The target is a putative phage metallopeptidase domain-containing protein from the Patescibacteria group.

Target sequence: MQKYIKNHKRGRGIVWEVAPDVKKRLSHLVTSLDISWVKPTRVFCLRSFNAKTHAIARIWGLGKIWQGVLQVEAAYIVEVISEKYDKLPEVEKDKVILHEITHIPRNFSGALAPHIRRGPRNFHRKLEVLVAQYFRSLK

Starting binder sequence: SLKEVADKMMEVVKKAIAEGKNHEKEFNKLQKEANKAIKEEKKTDDSDEVQNLAMNVKMFSALAKDVFKKLQ

Modelled complex:
């Protein structure tokens, strides 16, 4: 039985909910591709409804002030936009989540990687190769 | 405002850590206020600043549960 559609009562404001399916997918991808700098227990996964964005998914980092108050390591939220993400085939969902993972810097600081397209030439190509190997292995 | 509620939530966690006492009931009340504030501000202001604050409040709330579990 499909449970992907939530009742969006009360107008058109953005609503977020916990996304256990996204968390499971993210954890699997991090493990399968040995993405060692990403700590899945420190990445929270949400689903949004009525978000005003062209993106299929987004990533957010925990700011330094909040890290200081909690006396904890950094954390991230991966958000999927329900209206765009939920209807995707499974392979496309994997691609979307992997793309968001690429924004997490190697130092896992709570910042977002601002230079994905302008980083060292081999960094993005290495990740692209790993992604291609992953999808090839699913056959 | 969401910012005012967020500041209060941070102060409750700081107080709980400093005193070594569980203030989760007070925190939960503020969390409900924050959720309401997020809905209200998003109706009229969907700026990146408001969205970033809302996401950090949600992350902070989830992580604060672990802090309260360690306290009496």
């Amino acid at each position: 039985m499909q449970k992907y559609i939530k009742n969006h009562k009360r107008g058109r404001g953005i609503v977020w909910e916990v996304a256990p399916d996204v968390k499971k997918r993210l954890s699997h991808l991090v493990t399968s591709l040995d993405i060692s700098w990403v700590k899945p227990t420190r990445v929270f996964c949400l689903r949004s409804f009525n978000a005003k964005t062209h993106a299929i998914a987004r990533i957010w980092g925990l700011g330094k002030i909040w890290q200081g108050v909690l006396q904890v390591e950094a954390a991230y939220i991966v958000e999927v936009i329900s209206e765009k993400y939920d209807k995707l085939p499974e392979v496309e969902k994997d691609k979307v989540i992997l793309h968001e993972i690429t924004h997490i810097p190697r130092n896992f600081s709570g910042a977002l990687a601002p230079h994905i397209r302008r980083g060292p030439r081999n960094f993005h190509r290495k990740l692209e190769v790993l992604v291609a190997q992953y999808f090839r292995s699913l056959k | 405002s969401l910012k005012e509620v967020a500041d209060k939530m941070m102060e409750v966690v700081k107080k709980a850590i400093a005193e070594g006492k569980n203030h989760e009931k007070e925190f939960n009340k503020l969390q409900k206020e924050a959720n309401k504030a997020i809905k209200e501000e998003k109706k009229t202001d969907d700026s990146d600043e408001v969205q970033n604050l809302a996401m950090n409040v949600k992350m902070f709330s989830a992580l604060a549960k672990d802090v309260f579990k360690k306290l009496q």

Every structure and outcome here reflects how a prediction model sees the interface, and none comes from an experiment.

The first mutant changes Ala6 to Leu in helix 1 of the binder, where the alanine rests against the target's Trp66. The result is a predicted loss, and the starting design is retained. The mutant cannot be placed on the target with confidence, so its contacts are unknown. A plausible reading is that the space beside the tryptophan ring fits a methyl group but not a leucine.

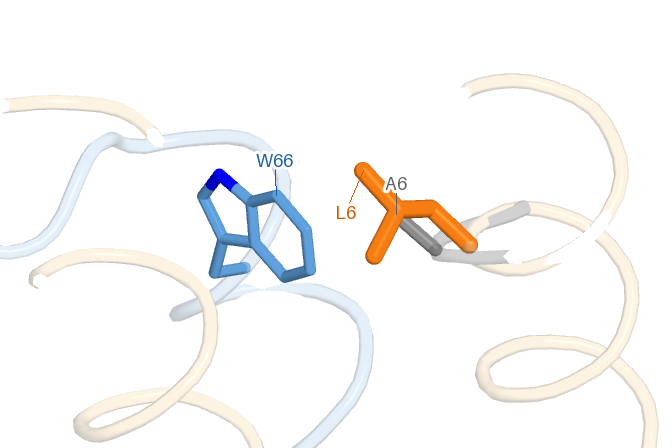
Ala6 to Leu, laid onto the earlier design's pose, with the old side chain in gray, the new one in orange and target Trp66 in blue. These views use one predicted model apiece and draw its polar contacts as dashes; the discussion ignores those that don't recur across predictions.

In helix 3 of the binder, Leu53 also lies against target Trp66, and the next mutation is Leu53 to His. It gives a predicted loss and is set aside. No reliable binding mode emerges, perhaps because the polar imidazole is a poor substitute for a hydrocarbon side chain in covering the indole.

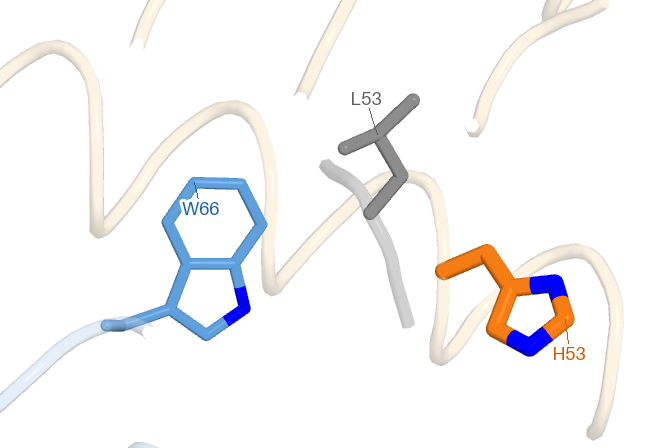
Leu53 to His, shown with target Trp66.

The mutation Met59 to Leu alters a helix 3 side chain that reaches target Gly61, Leu62, Ala75, Tyr76 and Ile77. A predicted gain follows, and this mutant becomes the best design so far. Leu59 gives up target Gly61, picks up Phe44 and keeps the other contacts. Leucine appears to suit this largely nonpolar patch, although the exchange of neighbors does not establish that it fits better in every setting.

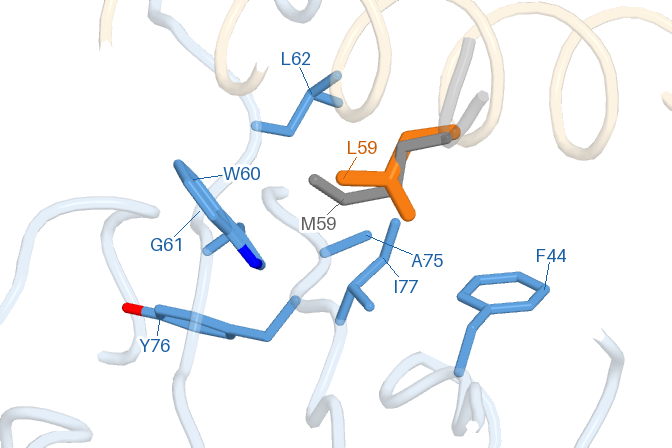
Met59 to Leu among target Phe44, Trp60, Gly61, Leu62, Ala75, Tyr76 and Ile77.

With Leu59 carried forward, the next mutant changes the binder's Phe60 to Leu. The phenyl ring sits against Trp66, Val69 and Leu70, which form a hydrophobic face on a target helix. The predicted loss is large, and the binder no longer has a well-defined position. Leucine is still hydrophobic, but it probably covers too little of that face.

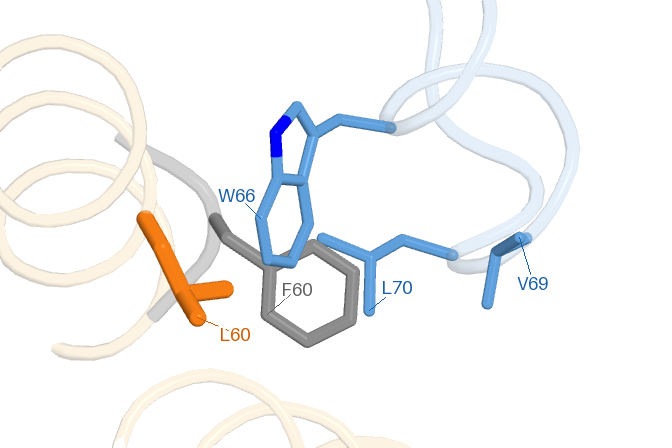
Phe60 to Leu, facing target Trp66, Val69 and Leu70.

Leu53 to Met replaces a branched binder side chain next to target Trp66 with a longer, unbranched one. This brings a large predicted loss, with no trustworthy complex to inspect. Since both histidine and methionine fall short here, the shape of leucine may matter as well as its nonpolar character.

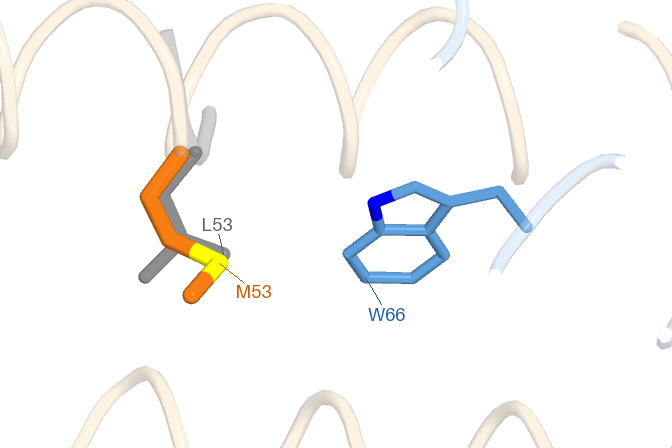
Leu53 to Met beside target Trp66.

Leu59 to Arg is made at the binder position that meets target Phe44, Leu62, Ala75, Tyr76 and Ile77. The mutant shows a large predicted loss, and its placement is uncertain. The likely cost is burying a long, positively charged side chain among residues that offer no opposite charge to make up for lost water.

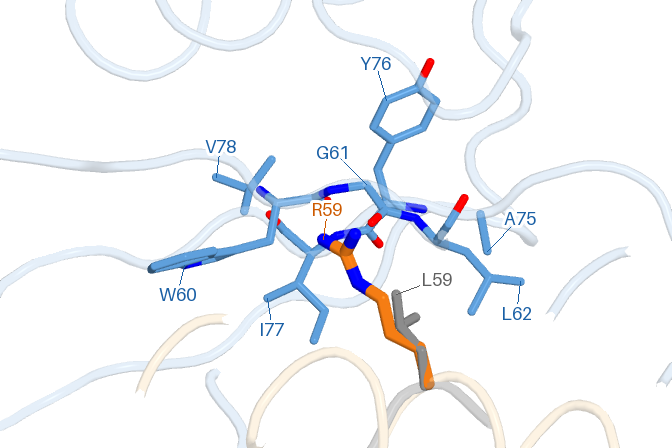
Leu59 to Arg, superimposed on the earlier design's pose, with target Trp60, Gly61, Leu62 and Ala75 through Val78.

Another mutant changes Phe60 to Met, where the binder's ring covers target Trp66, Val69 and Leu70. The outcome is a large predicted loss, and the model cannot settle on a bound arrangement. Methionine has the length to reach the target helix, but presumably its flexible chain cannot stand in for a broad, rigid ring.

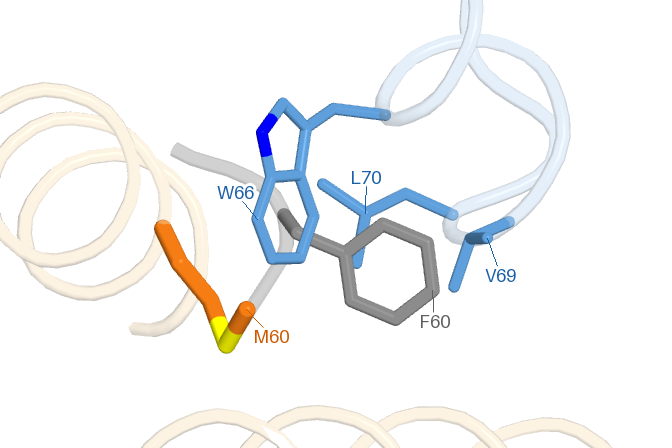
Phe60 to Met, with target Trp66, Val69 and Leu70.

On helix 1 of the binder, Lys14 to Arg exchanges one basic residue for another at a position touching target Val69. The prediction is essentially unchanged, so the best design so far keeps its lysine. Arg14 touches the same valine. The contact probably relies on the aliphatic stretch that both side chains share, with little regard for the charged tip.

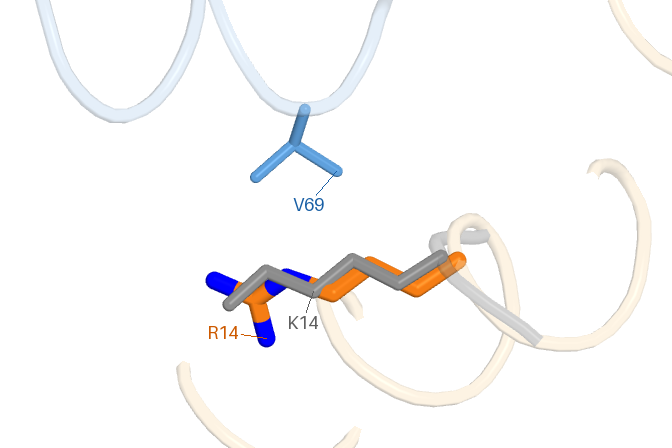
Lys14 to Arg next to target Val69.

The mutation Phe60 to Val puts a short, beta-branched residue where the binder meets target Trp66, Val69 and Leu70. A large predicted loss results, leaving no dependable view of the new contacts. Valine would be expected to leave much of the ring's space empty, and it is also less comfortable in a helix.

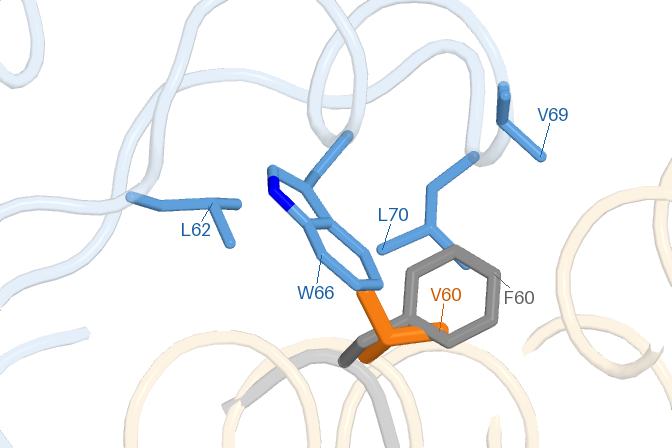
Phe60 to Val, overlaid on the earlier design's pose, with target Leu62, Trp66, Val69 and Leu70.

One turn farther along helix 3, the binder's Leu63 contacts target Phe44 and Leu70 in the best design so far. Changing Leu63 to Tyr produces a large predicted loss. The complex is too uncertain to interpret directly, but the bigger ring may crowd these neighbors or bring its hydroxyl into nonpolar surroundings.

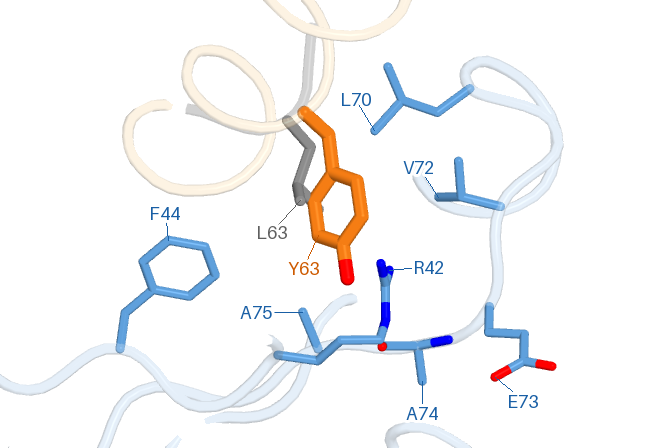
Leu63 to Tyr, laid onto the earlier design's pose, with target Arg42, Phe44, Leu70 and Val72 through Ala75.

Met10 to Phe alters a helix 1 residue of the binder that leans on target Trp66 and Val69. The mutant registers a large predicted loss and does not dock convincingly. Methionine can bend to follow the target helix, whereas a rigid phenyl ring may be unable to fit the same space.

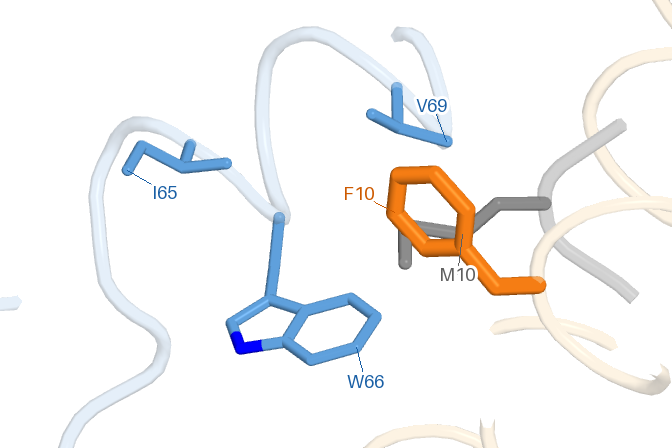
Met10 to Phe near target Ile65, Trp66 and Val69.

With Phe60 to His, the binder presents a different aromatic ring at the position that contacts target Trp66, Val69 and Leu70. There is a large predicted loss, and the bound geometry is unresolved. Histidine is flat, but smaller and more polar than phenylalanine. Taken with leucine, methionine and valine, it suggests that this site needs size, flatness and hydrophobicity together.

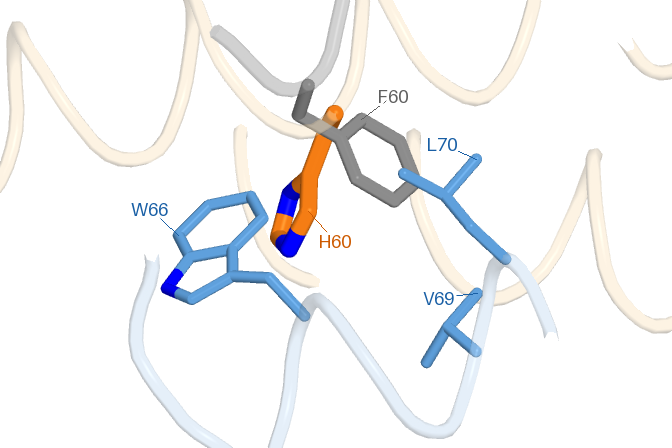
Phe60 to His, placed on the earlier design's pose, with target Trp66, Val69 and Leu70.

The next mutation is Leu59 to Ala, at the binder side chain surrounded by target Phe44, Leu62, Ala75, Tyr76 and Ile77. It leads to a large predicted loss, without a credible model of the complex. A methyl group probably cannot span this patch, so most of the packing that leucine supplies would disappear.

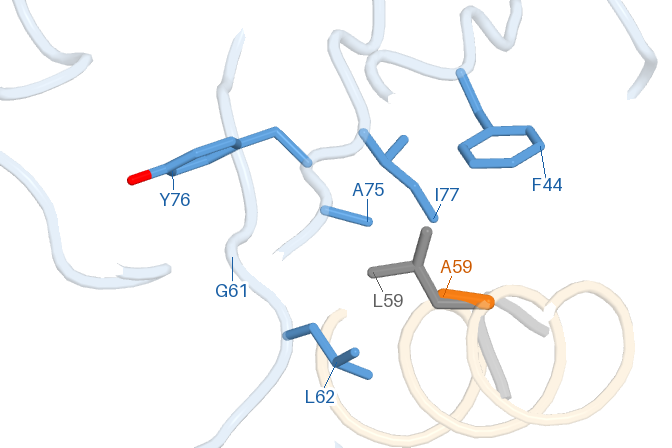
Leu59 to Ala, superimposed on the earlier design's pose, with target Phe44, Gly61, Leu62, Ala75, Tyr76 and Ile77.

In helix 3, the binder's Asn56 forms a hydrogen bond to the backbone of target Gly63 and lies against Trp66. Mutating Asn56 to Asp causes a large predicted loss, and no firm placement is found. Aspartate has nearly the same shape, but it lacks the amide's hydrogen bond donor and carries a negative charge. Either difference could be costly in a sheltered spot next to the target backbone.

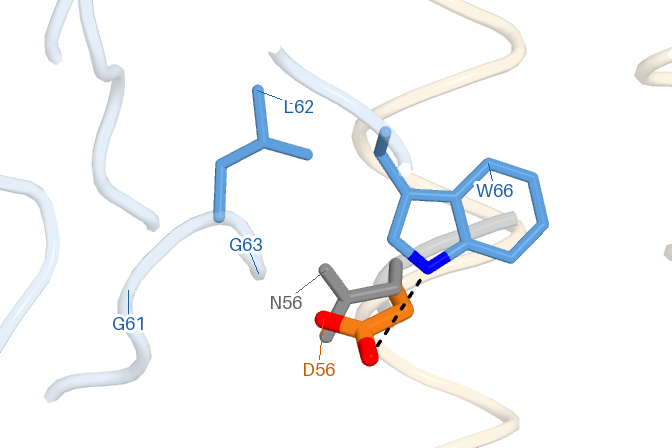
Asn56 to Asp, with target Gly61, Leu62, Gly63 and Trp66.

Asn56 to Thr places a neutral, polar residue at the same link between the binder and target Gly63 and Trp66. Here too the predicted loss is large, and the new contacts cannot be assigned. Threonine can donate a hydrogen bond, but its hydroxyl sits closer to the helix. Together, the two mutants suggest that both the reach and the chemistry of the asparagine amide matter.

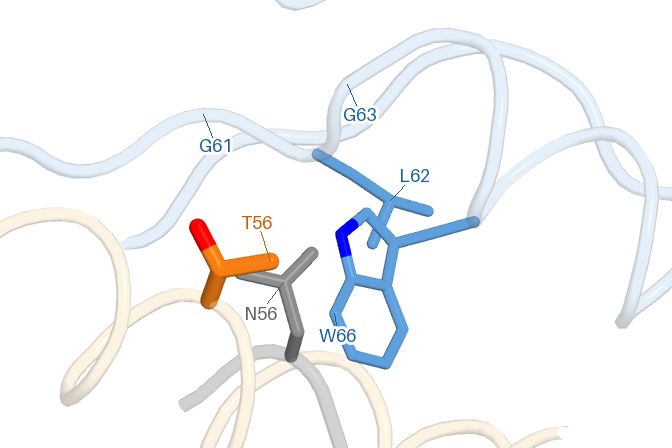
Asn56 to Thr, with target Gly61, Leu62, Gly63 and Trp66.

Val50 to Phe changes a residue early in the binder's helix 3 that has no consistent contact with the target. The mutant yields a predicted gain and becomes the best design so far, now carrying Phe50 and Leu59. Phe50 makes no consistent target contact either, but Asp46, in the preceding binder loop, gains a salt bridge with target Lys52. The effect may be indirect, with the ring altering the binder's own packing and the position of that loop.

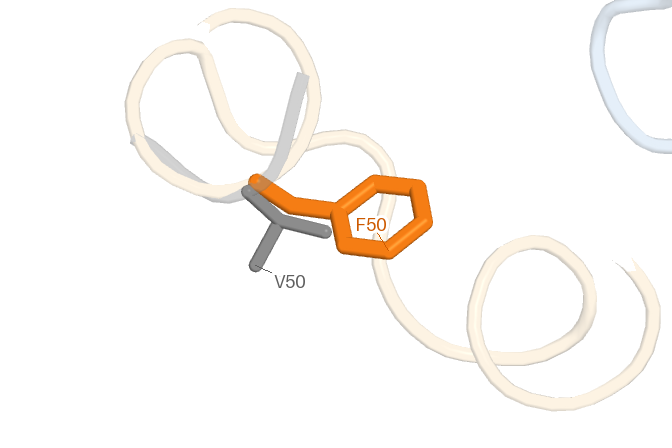
Val50 to Phe, with no target residue near enough to be drawn.

On this background, Leu59 to Met restores the starting residue where the binder's leucine contacts target Phe44, Leu62, Ala75, Tyr76 and Ile77. The change is a predicted gain, and Met59 is carried forward with Phe50. Methionine keeps all of those neighbors, including Phe44, which it does not reach in the starting design, and adds target Gly61. The binder's Gln51 also comes into contact with target Trp16. The order of leucine and methionine thus reverses once Phe50 is present, possibly because a subtly different seating of helix 3 favors the longer, more flexible chain.

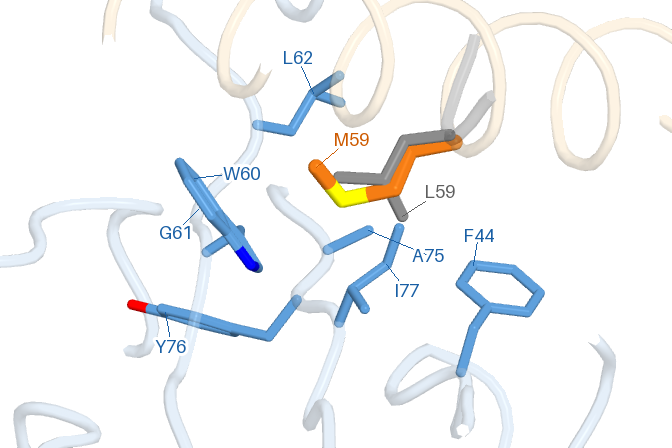
Leu59 to Met among target Phe44, Trp60, Gly61, Leu62, Ala75, Tyr76 and Ile77.

Met59 to Ala shortens the binder side chain that now spans target Phe44, Gly61, Leu62, Ala75, Tyr76 and Ile77. A large predicted loss follows, so methionine stays. The binder's position on the target becomes uncertain, as it does when alanine replaces leucine. With or without Phe50, this patch appears to need a sizable hydrophobic side chain.

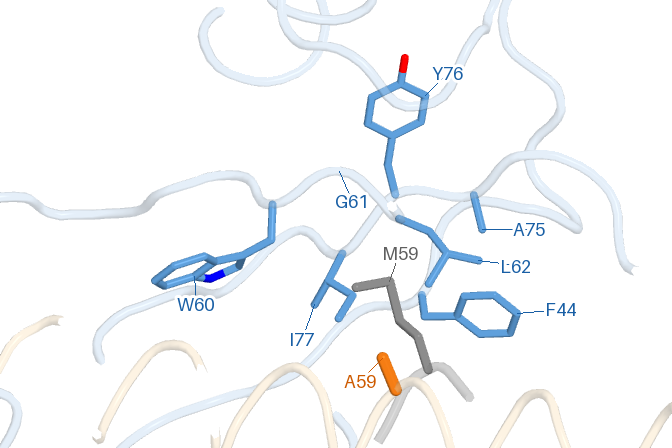
Met59 to Ala, with target Phe44, Trp60, Gly61, Leu62, Ala75, Tyr76 and Ile77.

Lys42 to Ala shortens a side chain in the binder's helix 2 that rests on target Ile14 and hydrogen bonds to its backbone. This mutant gives a predicted gain, and the mutation is kept. Ala42 only grazes target Gly13 and Ile14, and the hydrogen bond is gone, but the binder's Phe50 now lies against target Trp16. Removing the long, charged side chain may let the two aromatic rings come together, a contact that could be worth more than the lost bond.

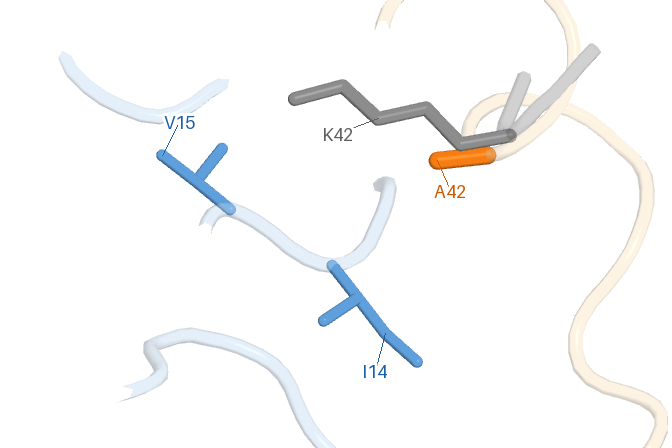
Lys42 to Ala beside target Ile14 and Val15.

That mutant is the best design overall, with a confidently modelled interface and a large predicted gain over the start. It differs from the starting binder by Lys42 to Ala and Val50 to Phe, since position 59 has returned to methionine.

Final binder sequence: SLKEVADKMMEVVKKAIAEGKNHEKEFNKLQKEANKAIKEEAKTDDSDEFQNLAMNVKMFSALAKDVFKKLQ

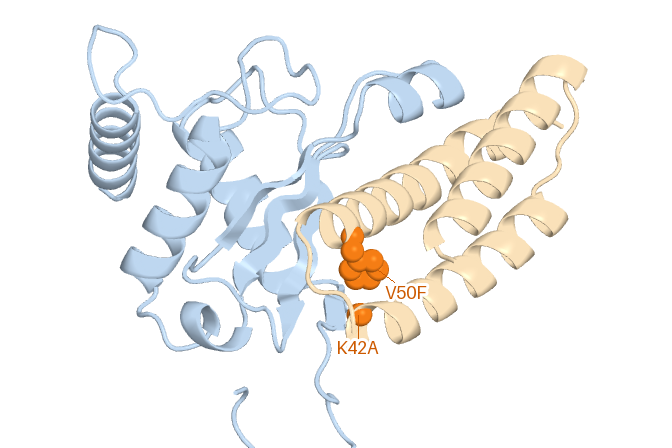
The whole final complex, with the target in pale blue, the binder in pale orange and the side chains that differ from the start as orange spheres.

Against this target, the predictions favor a binder whose helix 3 carries most of the interface, with closely fitted hydrophobic side chains around a precise polar contact. On the target helix bearing Trp66, Val69 and Leu70, they favor phenylalanine at binder position 60, supported by leucine at 53 and, from helix 1, a small alanine at 6 and a flexible methionine at 10. Binder position 14 accepts lysine or arginine. Position 56 does best with asparagine, which in the final model hydrogen bonds to both the target's Gly63 backbone and Trp66. The target patch around Phe44, Leu62 and Ile77 calls for methionine or leucine at binder position 59, with methionine preferred when Phe50 is present, and for leucine over tyrosine nearby at 63.

Around target Trp16, the predictions favor phenylalanine at binder position 50 together with a small residue at 42. In the final model, the binder's Ile38, Gln51, Ala54, Met55 and Lys58 also gather around that tryptophan, while Gln51 hydrogen bonds to target Arg58 and binder Asp46 pairs with target Lys52, although no mutant tests these positions. The changes to avoid, as far as predicted binding goes, are extra bulk at binder positions 6, 10 and 63, a charge at 56 or 59, a shortened side chain at either of those two, and substitutes for Leu53 or Phe60 that are polar or that keep the hydrophobicity but lose the shape.